# Refining a minibinder against a bacterial growth inhibitor

A leucine on a surface loop is the landmark of this binding site, with a tryptophan and a histidine on the neighboring helix and several lysines nearby. The target is a bacterial growth inhibitor protein, and its partner is a helical minibinder of 82 residues.

Target sequence: MTTYERGDVILVPFPFSDQTTTKKRPAVIISSNTYNNVSSDIIIMAITSQTEKILGIGECLIGDWHIAGLLKPSAIKSAISTIEQKLVLKKLGKFSLNDMNSMENALIELLDIK

Starting binder: QKKLSEKEEAELNLAYALKNFDIAISQYEGESAEEIEKELEEVLEYYRRRGAGDSEVFKEFERRSRNYVRKAREEEELAKKQ

Here is the predicted structure of the unmutated complex.
Amino acid sequence: MTTYERGDVILVPFPFSDQTTTKKRPAVIISSNTYNNVSSDIIIMAITSQTEKILGIGECLIGDWHIAGLLKPSAIKSAISTIEQKLVLKKLGKFSLNDMNSMENALIELLDIK
Amino acid sequence: QKKLSEKEEAELNLAYALKNFDIAISQYEGESAEEIEKELEEVLEYYRRRGAGDSEVFKEFERRSRNYVRKAREEEELAKKQ
């Protein structure tokens, strides 16, 4: 029904793909729109509100967390997962252009893409 | 372009959060009332530290947050009796 796009902030079951859990977590879609349109899956990164820790490789702050549908400052974790699109519970919002750029830079460093 | 003060920015972010409250709060469905209260108090403290604590938008956000926690506690108590 709903087409999911790179940069969308979504609510998913936690642990990821565990349909028996009642726990839910926000995540951002990192897979390309081309991939999302042809696959039953999407690739996501976890989002945490624990922003007081020193950020590691592959992590970055979400500066515009309010338009992402989050209630307070949050960050992307380097936890990457593939999940079925049918398991997405809800769209919370989407990343701003600035946050998309931060995410891209974090992924480049994490994955050593040149 | 005029740069907003820290308080003004916090008030605008709260207004946005209120607009999306029902969607954003849904992430806590299934969590314990204690955990929900902890998360929402952290949100309130974040905005209070930025100077928004006496604003009308903060008071409304606080009211809706406390009502959500209250409802979550009532549901837990009902479930324990069944």

Every structure and binding outcome described here is computed rather than measured.

At the start, binder residues A24, Y28, V43 and F61 surround target L71, while binder Y47 hydrogen-bonds to its backbone. The binder's first helix runs from target W65 and H66 to target K90 and L11, and binder glutamates pair with target K24, R25 and K72. Each design is made from, and compared with, the best one so far, called the template.

## Design 1: V43W

In this design, V43W is predicted to make the binder far less sticky toward the target. Binder V43, on helix 2, rests against target L71 and K72. With tryptophan there, no reliable bound arrangement emerges, which suggests that the large ring does not fit a space suited to valine. The template keeps V43.

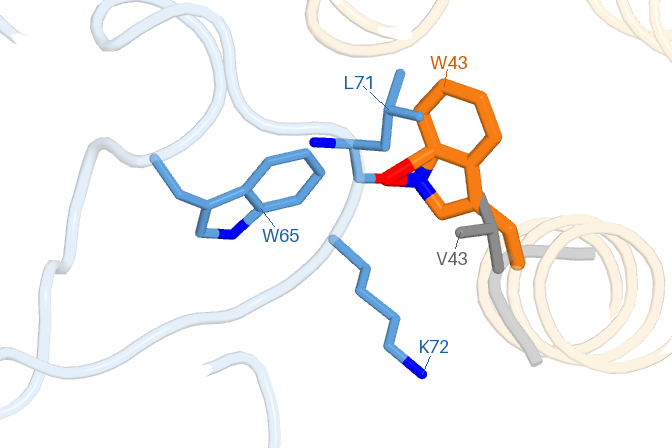
V43W beside target W65, L71 and K72, with the old side chain in gray, the new one in orange and target residues in blue. Dashes in these pictures mark polar contacts in a single prediction; a bond that most other predictions lack is treated as absent in the text.

## Design 2: Y16S+V43K+Y47M

Y16S+V43K+Y47M is expected to strongly disfavor complex formation. In the template, Y16 on helix 1 lies against target H66 and I67, while V43 and Y47 on helix 2 hold the loop around target L71. The altered binder cannot be placed with confidence. A charge beside the leucine and the loss of the Y47 hydroxyl are both plausible costs, but no single change can be blamed. All are discarded.

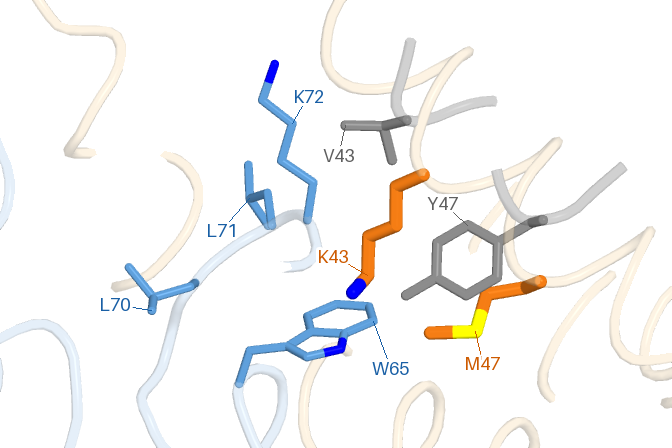
V43K and Y47M near target W65, L70, L71 and K72.

## Design 3: E42Q

With E42Q, the binder is predicted to bind about as before. The salt bridge from binder E42, on helix 2, to target K72 becomes a hydrogen bond. Glutamine has the same reach as glutamate, so a neutral polar partner seems to serve this lysine about equally well. The template retains E42.

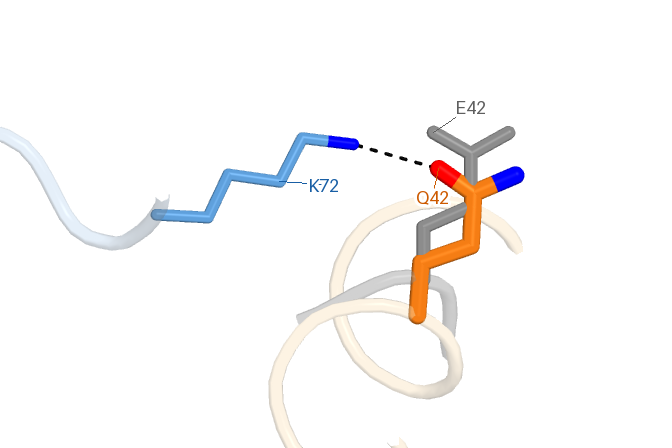
E42Q next to target K72.

## Design 4: A24L+Q27K+E42D

If the binder receives A24L+Q27K+E42D, it is expected to bind less strongly. On helix 1, binder A24 originally touches target L71 and binder Q27 touches target L11. The new complex is too uncertain for its contacts to be read. Leucine may crowd the target loop, or the shorter aspartate may fall short of target K72, but these effects cannot be separated. The template stands.

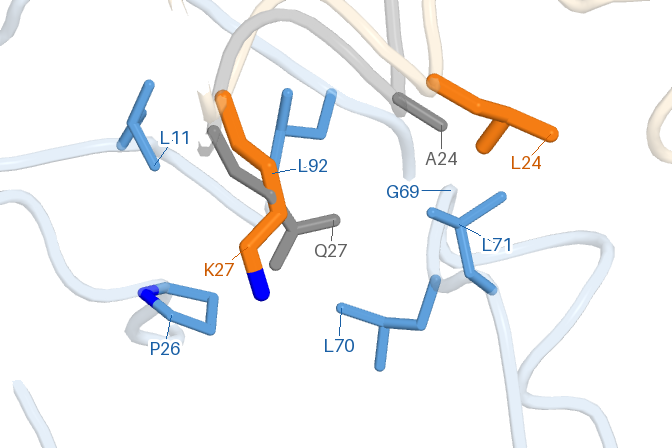
A24L and Q27K among target L11, P26, L71 and L92.

## Design 5: Y16T

Y16T leaves the modelled binder about as sticky as the template. Binder T16 still meets target H66 but no longer reaches target I67. The extra surface covered by the tyrosine ring therefore appears to add little. With no clear gain, the change is not kept.

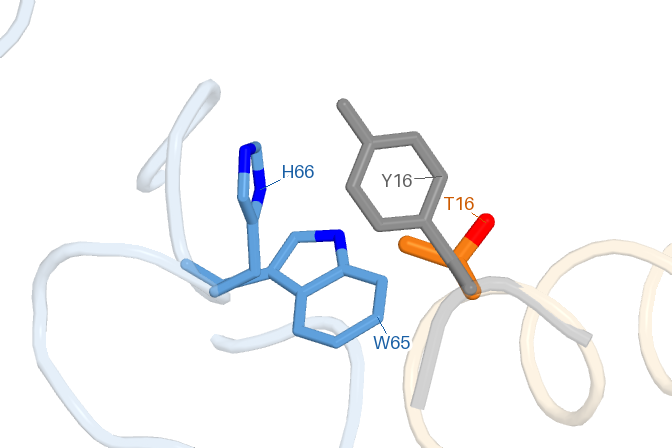
Y16T near target W65 and H66, with the old binder superimposed on the new pose.

## Design 6: Y16I

Y16I is predicted to leave complex formation essentially unaffected. Like threonine, isoleucine preserves the contact with target H66 and gives up target I67. Aromatic, small polar and aliphatic side chains all perform similarly, suggesting that binder position 16 is tolerant. Y16 stays.

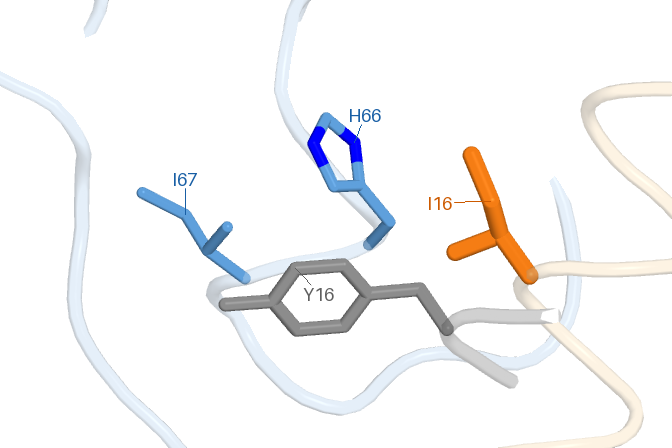
Y16I alongside target H66 and I67.

## Design 7: S26W+Q27L+Y28V

With S26W+Q27L+Y28V, the binder is expected to bind less avidly. These positions end helix 1, where binder S26 hydrogen-bonds to target K90, binder Q27 meets target L11 and binder Y28 covers target L71. No dependable pose is found after the changes. Losing the serine hydroxyl or shrinking the cover over the leucine could each contribute. None of the changes is carried forward.

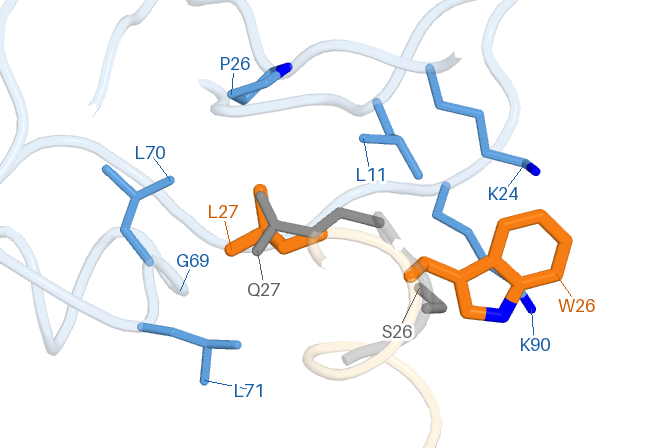
Q27L and S26W with target L11, K24, P26, L71 and K90.

## Design 8: V57I

If the binder carries V57I, it is predicted to bind more strongly. Binder position 57 lies on helix 3, and neither valine nor isoleucine makes lasting contact with the target, so the contacts do not explain the gain. The extra carbon might improve packing within the binder. This design becomes the template.

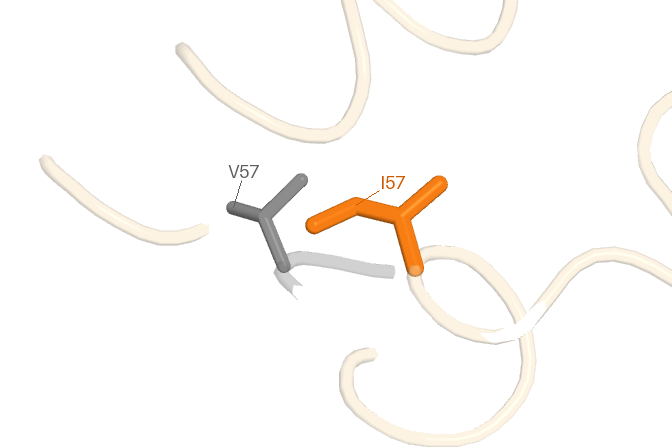
V57I, with no target residue near enough to be drawn.

## Design 9: I23F

Here I23F renders the binder less sticky in the prediction. Binder I23, on helix 1, sits against target L92 in a simple pairing of aliphatic side chains. With phenylalanine the binder's placement becomes uncertain, perhaps because a broad, rigid ring fits this spot poorly. The template keeps I23.

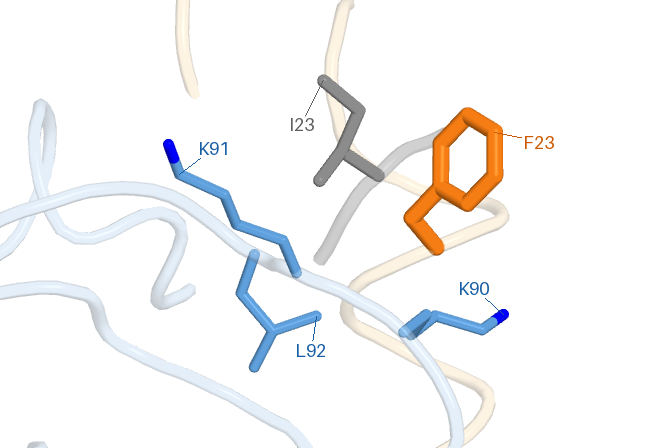
I23F facing target K90, K91 and L92.

## Design 10: I23W+E29D+E35Y

I23W+E29D+E35Y is computed to disfavor complex formation. Binder W23 only grazes target G69, L92 and G93. In the loop after helix 1, binder D29 loses the backbone hydrogen bond that E29 makes with target K24, while position 35 on helix 2 has no stable target partner before or after.

The binder also shifts, losing the packing of its N13 against target W65 and of its S26 against target K90. Poor tolerance of rings at position 23 would agree with I23F, though the other changes may share the cost. The template is unchanged.

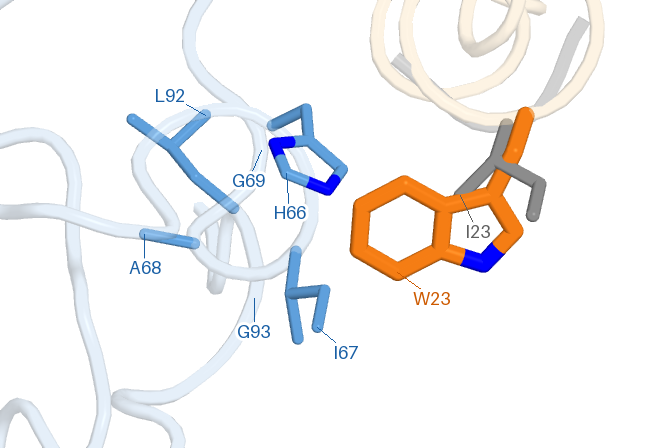
I23W near target G69, L92 and G93, with the old binder superimposed on the new pose.

## Design 11: N13R

With N13R, the binder is predicted to bind far more avidly. In the current template, N13 on helix 1 simply leans on target W65. Arginine lies along both target W65 and H66, hydrogen-bonds to target H66 and the backbone of target G63, and forms a salt bridge with target D64. Its long stem and hydrogen-donating tip seem well matched to this patch of rings and oxygen atoms.

Elsewhere, binder E29 trades its backbone hydrogen bond for a salt bridge with target K24. Binder E39 and E42 gain salt bridges to target K72, while binder Y46 loses its packing against that lysine. N13R joins V57I in the template.

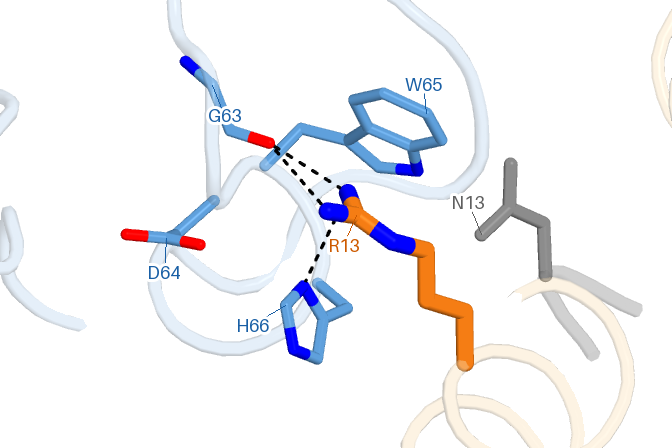
N13R with target G63, D64, W65 and H66.

## Design 12: E29W

If E29W is introduced, the binder is expected to bind less strongly. This binder loop position gives up its salt bridge with target K24 for a backbone hydrogen bond, and binder R13 loses its bridge to target D64. A negative charge probably suits this lysine-rich edge better than a bulky neutral ring does. E29 remains.

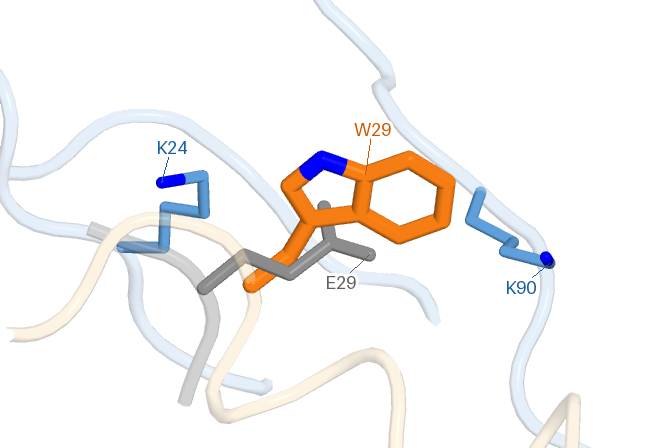
E29W near target K24 and K90.

## Design 13: A24F

A24F makes the modelled binder less sticky toward the target. On helix 1, binder F24 keeps alanine's contact with target L71 and adds target G69. Touching more of the target is not necessarily a benefit, and the ring may crowd a loop that alanine lets approach closely. The template keeps A24.

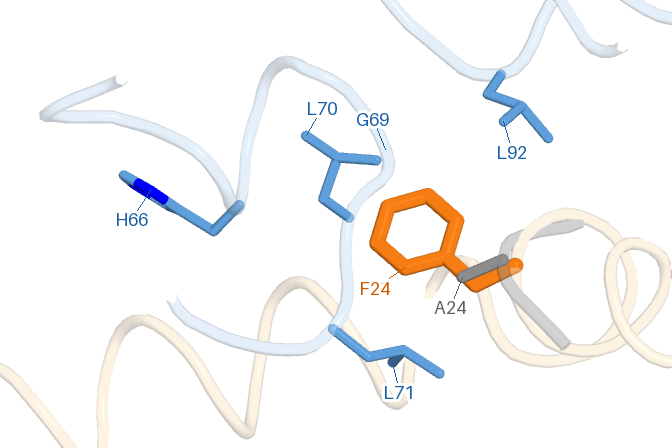
A24F among target H66, G69, L70, L71 and L92.

## Design 14: A17I

A17I is predicted to favor complex formation. Binder A17, on helix 1, hardly reaches target L71, whereas isoleucine nestles against both target H66 and L71, apparently filling a gap with nonpolar surface. Binder Y47 gains a hydrogen bond to target W65, and binder E29 a backbone hydrogen bond to target K24.

The gain comes even though binder A24 parts from target L71 and the salt bridges from binder R13 to target D64 and binder E39 to target K72 disappear. Those bridges thus seem dispensable. A17I enters the template.

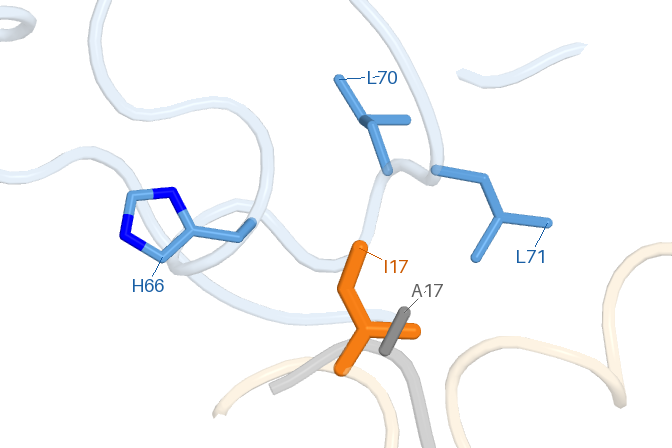
A17I beside target H66, L70 and L71.

## Design 15: Y47H

With Y47H, the binder is expected to bind less avidly. Binder Y47, on helix 2, hydrogen-bonds to target W65 and the backbone of target L71. Histidine merely rests against the tryptophan, presumably being too short to replace the hydroxyl. Binder A24 and F61 regain contact with target L71, and binder E39 with target K72, but this apparently does not compensate. Y47 is retained.

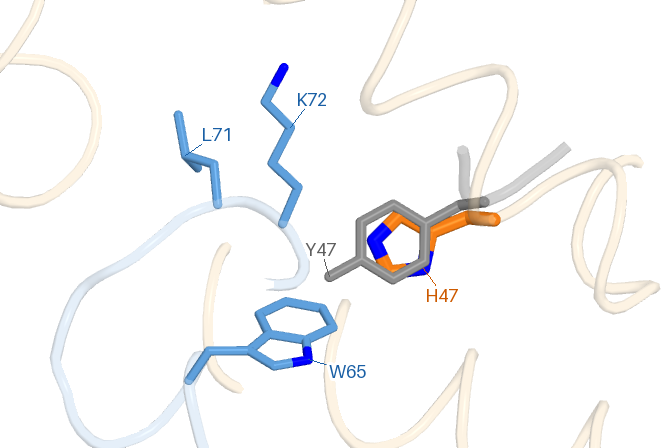
Y47H next to target W65, L71 and K72.

## Design 16: Q27R+E31Y+R50Q

If the binder takes on Q27R+E31Y+R50Q, it is predicted to bind more strongly. On helix 1, binder R27 keeps the contact with target L11 and exchanges target L92 for P26. Binder loop position 31, unengaged in the template, now hydrogen-bonds to the backbone of target K24. Binder position 50, on helix 2, has no persistent target contact in either form.

Binder E35 also gains a salt bridge with target K23, and binder F61 settles against target L71. A broader hold on the target strand from K23 to P26 may explain the gain, though no change can be credited alone. All three are kept.

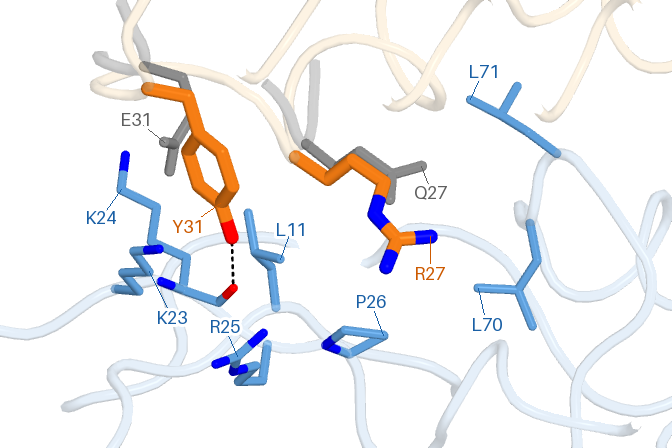
Q27R and E31Y with target L11, K23, K24, R25 and P26.

## What this target wants from a binder

Design 16 is the best overall. It carries N13R+A17I+Q27R+E31Y+R50Q+V57I, has a confidently modelled interface, and is predicted to bind far better than the starting binder.

Final binder: QKKLSEKEEAELRLAYILKNFDIAISRYEGYSAEEIEKELEEVLEYYRRQGAGDSEIFKEFERRSRNYVRKAREEEELAKKQ

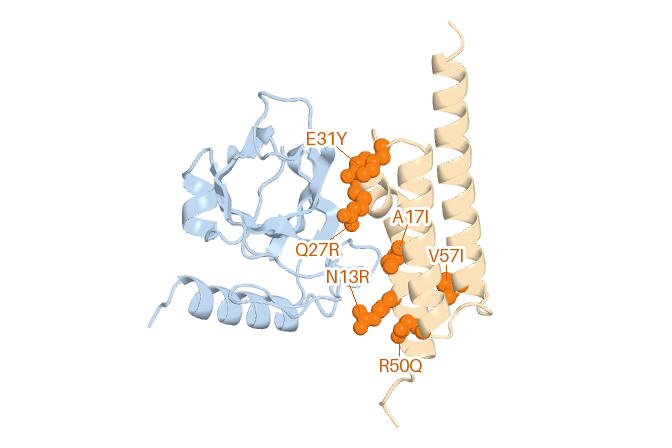
The whole final complex, with the target in pale blue, the binder in pale orange and the side chains that differ from the start as orange spheres.

The predictions favor a fitted nonpolar enclosure for target L71, built from binder I17, Y28, V43 and F61. Beside it, they favor tyrosine at binder position 47, whose hydroxyl can reach that leucine's backbone and target W65. The largest predicted gain from a single change comes from arginine at binder position 13, which combines packing and hydrogen bonding around target G63, W65 and H66.

At the target's positively charged edge, the favored design offers glutamates and other polar groups. Binder E29 pairs with target K24 and K90, binder E35 with target K23, and binder Y31 with the backbone of target K24. Binder position 42 accepts glutamate or glutamine opposite target K72, and position 16 is also permissive. Isoleucine is preferred to valine at binder position 57, despite making no stable target contact.

The predictions argue against aromatic rings at binder positions 23 and 24, tryptophan at 29 or 43, and histidine at 47. They favor added bulk where there appears to be room, as at positions 13 and 17, and compact aliphatic side chains at 23, 24 and 43, where the fit already seems close.